The target was a lactate utilization protein from Alphaproteobacteria.

Target sequence: MSGRDAIFRRLRTSLEVGDDDSARRQAVRTRLTDAPKGLIPKRGQLPLDERVALFCKMAEAVQSTVQRVPDASAVPHAVAELLRTRNLPSSVRMGADPLLRAMPWADVSTLQVLEGRSHGDDIATVSHAIGGIAETGTLVLHSGVDNPTTLNFLPEIHIIVIRITDIAGDMECIWEGLRKQFSKGGMPRVVNMITGPSRSADIEQKLILGAHGPRSLHVIITEN

Starting minibinder: DDDFFDEAFDLAKAIYKSLMENGFPFSSMQMIFDDDDDDDDYARFTATDPDGRNSFVLEFDDDDDDDDDDRVVLITVGEDGSVYIERV

The predicted pose of the binder on its target:
Amino acid sequence: MSGRDAIFRRLRTSLEVGDDDSARRQAVRTRLTDAPKGLIPKRGQLPLDERVALFCKMAEAVQSTVQRVPDASAVPHAVAELLRTRNLPSSVRMGADPLLRAMPWADVSTLQVLEGRSHGDDIATVSHAIGGIAETGTLVLHSGVDNPTTLNFLPEIHIIVIRITDIAGDMECIWEGLRKQFSKGGMPRVVNMITGPSRSADIEQKLILGAHGPRSLHVIITEN
Amino acid sequence: DDDFFDEAFDLAKAIYKSLMENGFPFSSMQMIFDDDDDDDDYARFTATDPDGRNSFVLEFDDDDDDDDDDRVVLITVGEDGSVYIERV
Repeated sequence: MSGRDAIFRRLRTSLEVGDDDSARRQAVRTRLTDAPKGLIPKRGQLPLDERVALFCKMAEAVQSTVQRVPDASAVPHAVAELLRTRNLPSSVRMGADPLLRAMPWADVSTLQVLEGRSHGDDIATVSHAIGGIAETGTLVLHSGVDNPTTLNFLPEIHIIVIRITDIAGDMECIWEGLRKQFSKGGMPRVVNMITGPSRSADIEQKLILGAHGPRSLHVIITEN
Repeated sequence: DDDFFDEAFDLAKAIYKSLMENGFPFSSMQMIFDDDDDDDDYARFTATDPDGRNSFVLEFDDDDDDDDDDRVVLITVGEDGSVYIERV
């Protein structure tokens, strides 16, 4: 028996809930052994405007907040206004991301911008997402000096900037893009897919993940 | 090694979709990849639901020099906080 088959058998067993839930168990078995096929267009094949509308709807359904701005130059003021409206300190931490660095942060003199990994004392962080998945409201980030992983998990509010053209319909589109981008240089060491904020800080994650996510997730979509 | 990452992703995707369809949404999923010249390929997928009550870890290790290290570790966290750790 292959390791893949063993994993799927254990997953099917773990997903069974109660002895009387036969309809759900049957649906799970159908999906795991032979998924239904259709000719209906997938959400990932929508025109850009519809794809973005779906992304916003799905992100809000999982408790993210979403804001669209005309271009990257509007991001610093949008960040400052978000912090002001939420009565949070006017300070953010970000990595060495070139897109973020090129923004006119100096135009917002009341906003302190720090660069580097977080050590847990930052309330707000800003990251740049390389992709979005419309059908789940998911942000895709890869880590490095440009976006240290701690920025994704340690703050109270995580602010994610994404270009509108980087919003894809499904996970397959994102994966294909990652494989093409990194095919000659290998895969990036860490890819994070974030679908909404964390609602609890009191979970036993030290054996599995090692950290909790932020309680607030705010997405800024740049139109240009 | 390209086949390794594509197979690992296909499995993680299938598990992710199955959990979502069974009412187990995720707040995050982390994928860790290691394409190191000194070691064989490695991939790790970690997902957590919004309440932090349920999560899983999927680990792939393609080590030609180790008899038992190319197996997958499955970690399941139940609604009551119980944790199951198994090597496949």

All structures and binding effects here were computed by a prediction model, not measured in a laboratory.

After F to W at position 33 and E to L at position 86, the binder was predicted to bind about as before. In a shifted pose, W33 kept its contacts with target M187 and R189 but left W175 and V191. L86 gave up the salt bridge to target R10, apparently at little cost. The starting design remained the baseline.

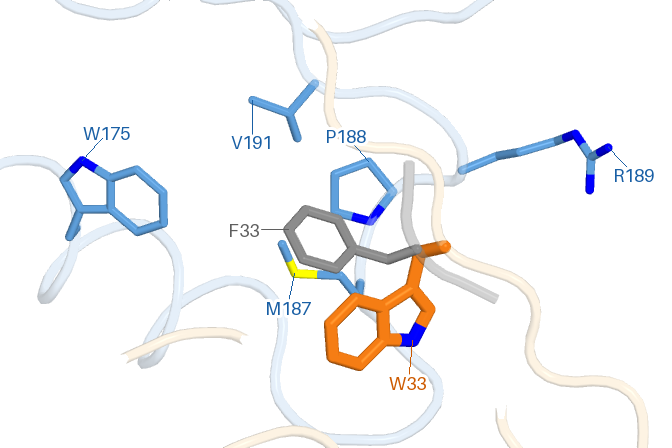
F to W at position 33 near target W175, M187 and V191, with the old side chain gray, the new orange and the target blue. Only one of the repeated predictions is pictured each time, with dashes for its possible hydrogen bonds; the description keeps to bonds found in a majority of the models.

Introduced into the baseline, F to E at position 9 and I to T at position 32 lowered predicted binding and were dropped. Binder F9 had rested against target M171 and W175, and binder I32 against target V190. No reliable pose emerged, but a charge plausibly suited that hydrophobic surface poorly.

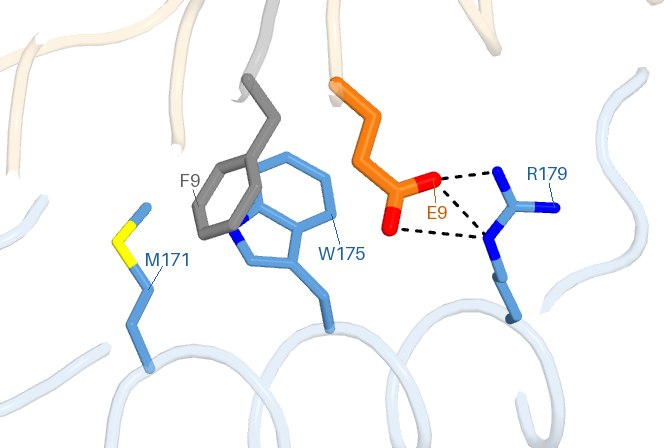
F to E at position 9, with target M171, W175 and R179.

The form with F to Y at position 33 and F to A at position 56 gripped less tightly in the prediction and was discarded. F33 had touched target W175, M187 and V191, while F56 had no consistent partner. Without a trustworthy pose, the cause stayed unclear.

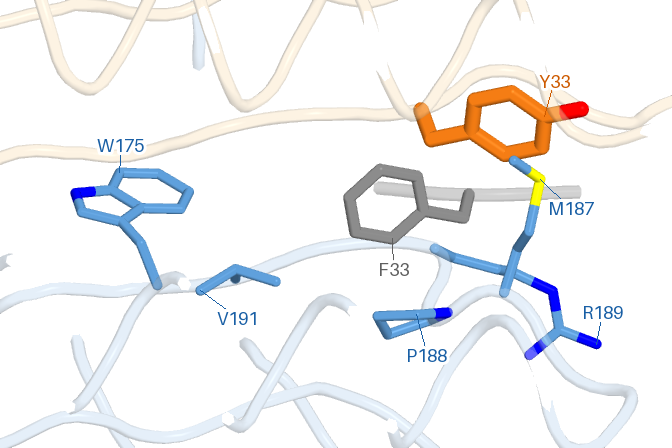
F to Y at position 33, beside target W175, M187 and V191.

If given F to W at position 9, S to L at position 28 and I to D at position 32, the binder was expected to bind about as strongly. W9 still covered target M171 and W175, L28 met target N192, and D32 only grazed target V190. Tolerance of aspartate at 32 suggested that glutamate at 9 had caused the earlier loss. The baseline stood.

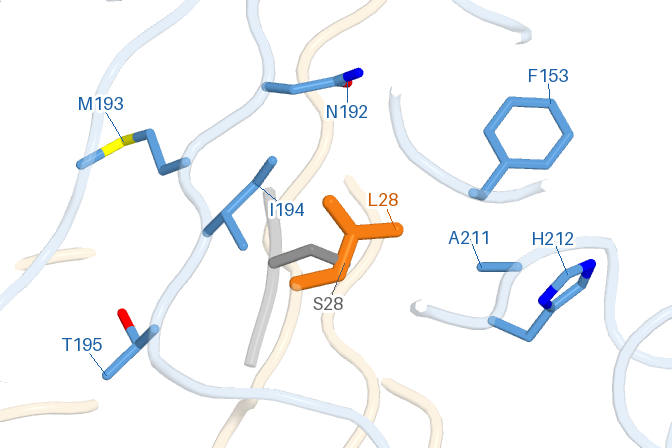
S to L at position 28, near target F153, N192 and I194.

For the mutant with L to F at position 11, S to E at position 27, A to S at position 47 and L to Q at position 74, predicted affinity held steady. F11 reached beyond target R4 to I7 and F8, while Q74 let go of target R10, perhaps an even trade. E27 kept the backbone bond to target T195, and S47 had no lasting contact. None was kept.

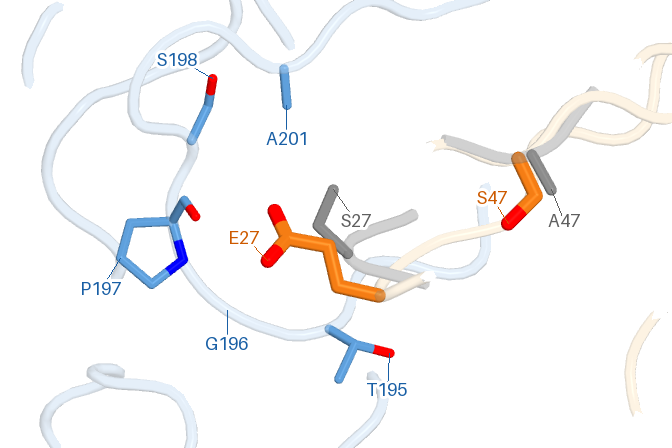
S to E at position 27 and A to S at position 47, with target T195 to S198 and the old binder overlaid on the new pose.

Let's talk about A to E at position 14 and M to F at position 29. They helped predicted binding and entered the baseline. E14 stayed against target F8 and added a salt bridge to R4, while F29 kept the backbone bond and packing with target M193. The pose also moved, bringing binder F9 onto target L178 and R179. Neither edit could be credited alone.

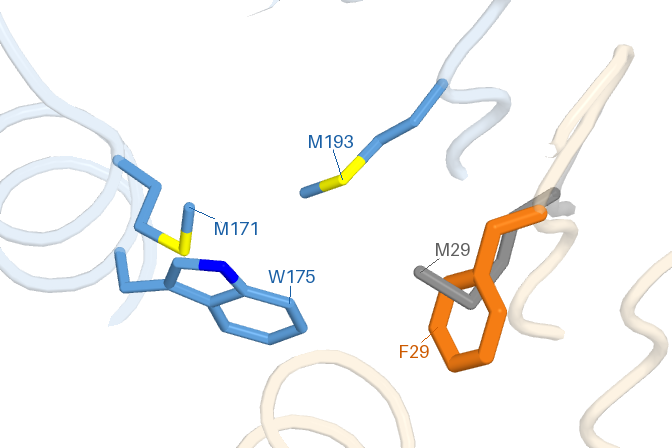
M to F at position 29, with target M171, W175 and M193.

After F to A at position 9, I to A at position 15 and L to F at position 58, modelled binding loosened, so the baseline stayed. F9 had spanned target W175, L178, R179 and M187, whereas A9 reached only target F182. A15 traded target L11 for F8, and F58 added target L11. The alanines probably left too much hydrophobic surface uncovered.

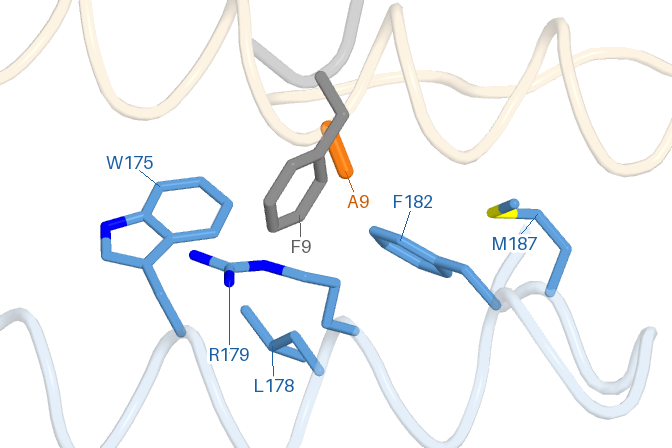
F to A at position 9, among target W175, L178, R179 and F182.

Added to the baseline, M to I at position 31 and V to Q at position 72 produced a predicted loss and were rejected. I31 still touched target W175 and V191, and Q72 still touched target I7, though binder P50 lost contacts with target R199 and S200. A polar amide against isoleucine may have hurt, but the contacts did not settle it.

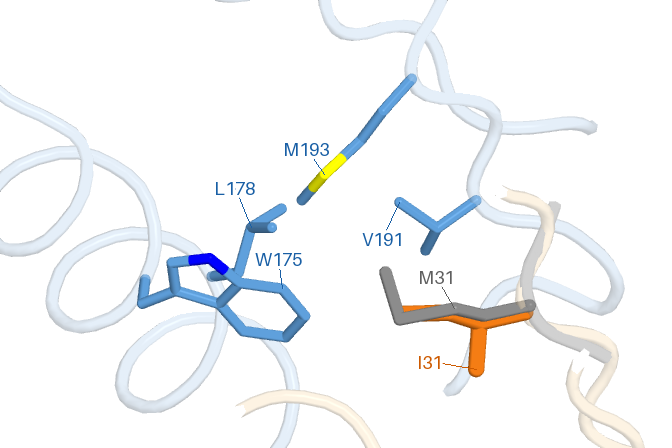
M to I at position 31, near target W175, V191 and M193.

The mutant with I to L at position 15, E to D at position 21, S to N at position 27 and S to Q at position 55 was predicted to grip more tightly and became the baseline. L15 touched target F8 as well as L11, while D21 only brushed target R29. N27 added hydrogen bonds to the target backbone at G196 and P197, and Q55 swapped packing on target L209 for a bond to the I208 backbone. The longer amides plausibly reached where serine could not.

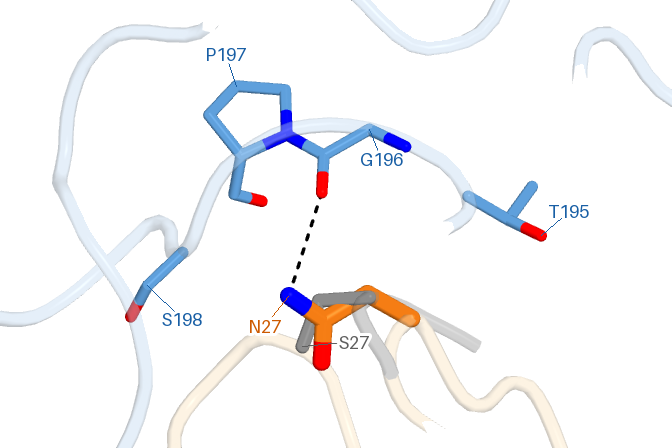
S to N at position 27, alongside target T195, G196 and P197.

Once edited by F to L at position 9, K to R at position 13 and F to V at position 56, the binder was expected to bind more strongly, and all three were carried forward. L9 retained target W175, L178, R179 and F182, R13 kept the salt bridge to target E172, and V56 held target L11 but released L15. The gain may have arisen nearby, where binder F5 met target F182 and binder D6 paired with target R179.

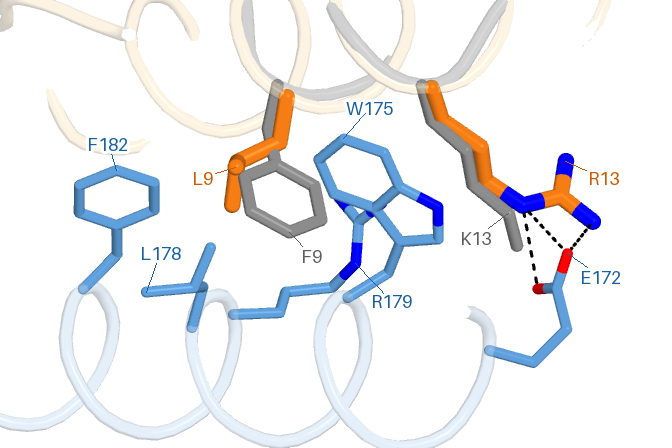
F to L at position 9 and K to R at position 13, with target E172, W175, R179 and F182.

With E to K at position 14 and M to L at position 20, computed affinity stayed about level, and neither was adopted. Position 14 left target R4 and F8 and exchanged one like-charged neighbour, target D5, for another, R24. L20 settled against target T136, possibly compensating.

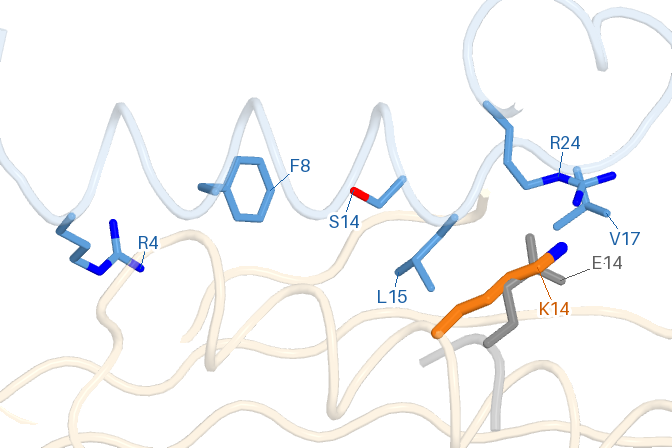
E to K at position 14, near target R4, F8 and R24.

Consider Y to W at position 16 and Y to T at position 84. They left predicted binding much the same, so the baseline held. W16 added target M193 to M171 and W175 without evident benefit, and position 84 had no steady target contact either way.

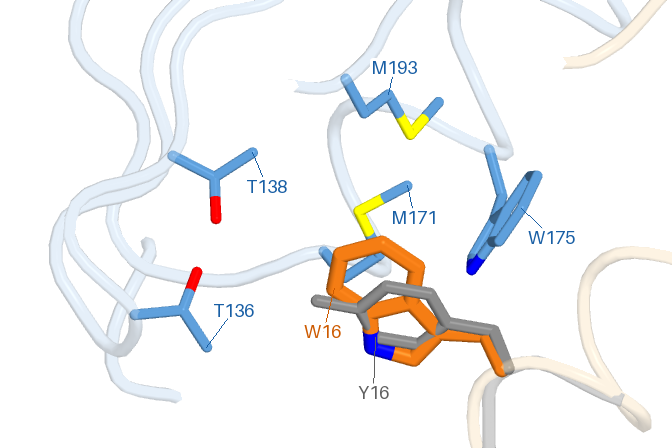
Y to W at position 16, beside target M171, W175 and M193.

After M to L at position 20 and D to L at position 70, predicted binding tightened, giving a new baseline. L20, like the methionine, only skimmed target T136. D70 had lacked a stable partner, but L70 lay against target R4 and I7, making this new nonpolar contact the likelier contributor.

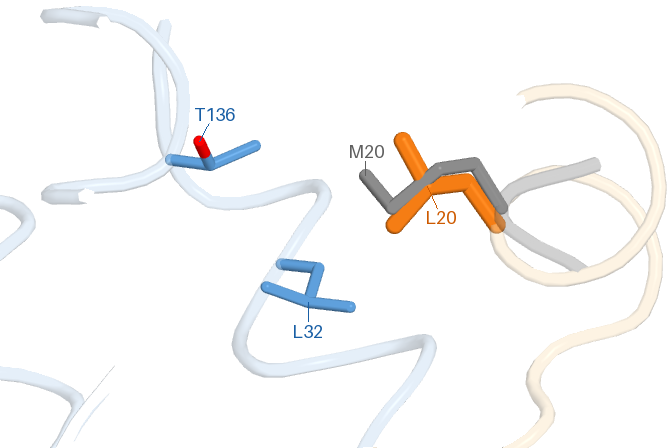
M to L at position 20, with target L32 and T136.

Placed in that baseline, L to I at position 11, Y to F at position 16 and S to L at position 18 produced no net change in modelled binding and were left behind. I11 and F16 kept their predecessors' partners. L18 made fuller contact with target F8 and L11, which the outcome did not reflect.

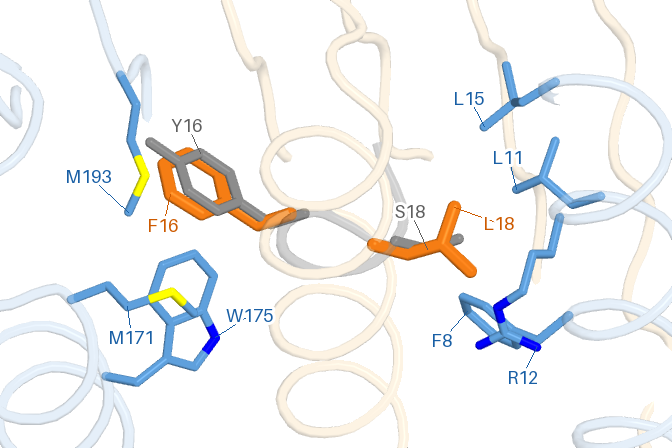
Y to F at position 16 and S to L at position 18, with target F8, L11, M171 and W175.

The form carrying L to K at position 9 and E to A at position 14 had a weaker predicted grip and was set aside. K9 lost target L178 and F182 and put a positive charge beside R179. A14 lost the salt bridge to target R4 and the packing on F8. Since lysine at 14 had been tolerated, position 9 seemed the likelier cause.

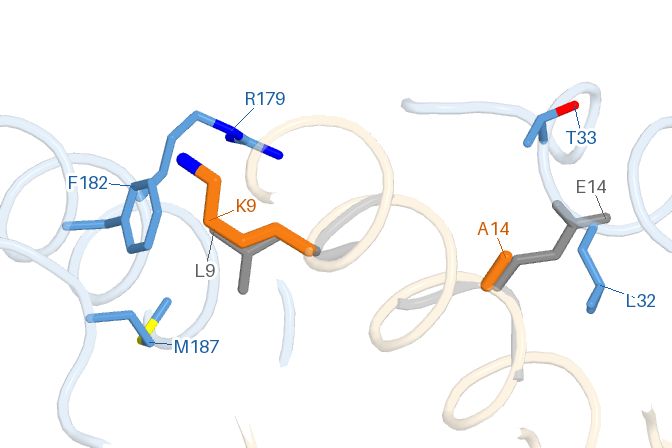
L to K at position 9 and E to A at position 14, with target L32, R179 and F182 and the old binder overlaid on the new pose.

Given L to M at position 20, P to A at position 25, F to Q at position 29 and L to V at position 70, the binder was predicted to bind far less strongly, and the baseline was retained. A25 lost target V28, V70 lost target R4, and M20 made little contact. Q29 kept its contacts with target M193 but set a polar group against a hydrophobic side chain. Several costs may have added up.

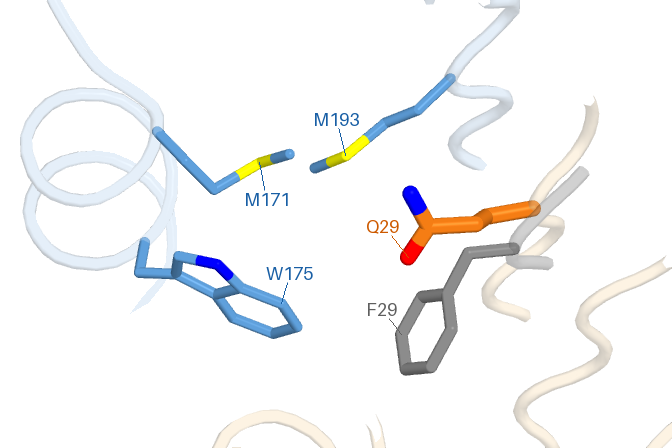
F to Q at position 29, near target M171, W175 and M193.

For the mutant with Y to F at position 16 and G to A at position 52, predicted affinity was essentially unchanged, and neither edit was kept. F16 again covered target M171, W175 and M193, suggesting that the hydroxyl was dispensable. A52 lost a backbone hydrogen bond to target Q205.

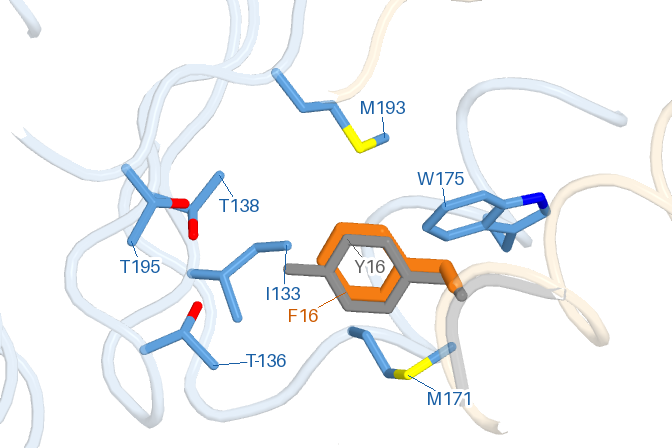
Y to F at position 16, among target T136, M171, W175 and M193.

The best design was the baseline completed by leucines at positions 20 and 70, predicted to bind far better than the start.

Final sequence: DDDFFDEALDLARELYKSLLDNGFPFNSFQMIFDDDDDDDDYARFTATDPDGRNQVVLEFDDDDDDDDDLRVVLITVGEDGSVYIERV

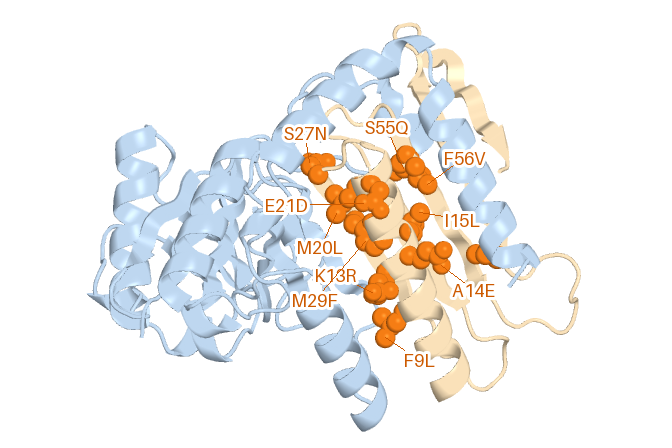
The final complex, with the target pale blue, the binder pale orange and side chains that differ from the start as orange spheres.

Overall, the predictions favored a binder strand, positions 27 to 33, paired with the target backbone from R189 to T195, beside a helix covering hydrophobic patches around target W175 and F8. On the helix, they favored a sizeable nonpolar residue such as leucine at 9, leucine at 15 and an aromatic ring at 16. Complementary charges flanked these: binder D6 and D10 faced target R179, binder R13 faced target E172, and binder E14 faced target R4.

The favored strand carried asparagine at 27 for backbone hydrogen bonds, with hydrophobic F29, M31 and F33, while binder L70 and V72 covered target I7. The clearest things to avoid were a charge or alanine at binder position 9. Glutamine at 29 or 72 also accompanied predicted losses, though all these preferences were inferred from edits made in combination.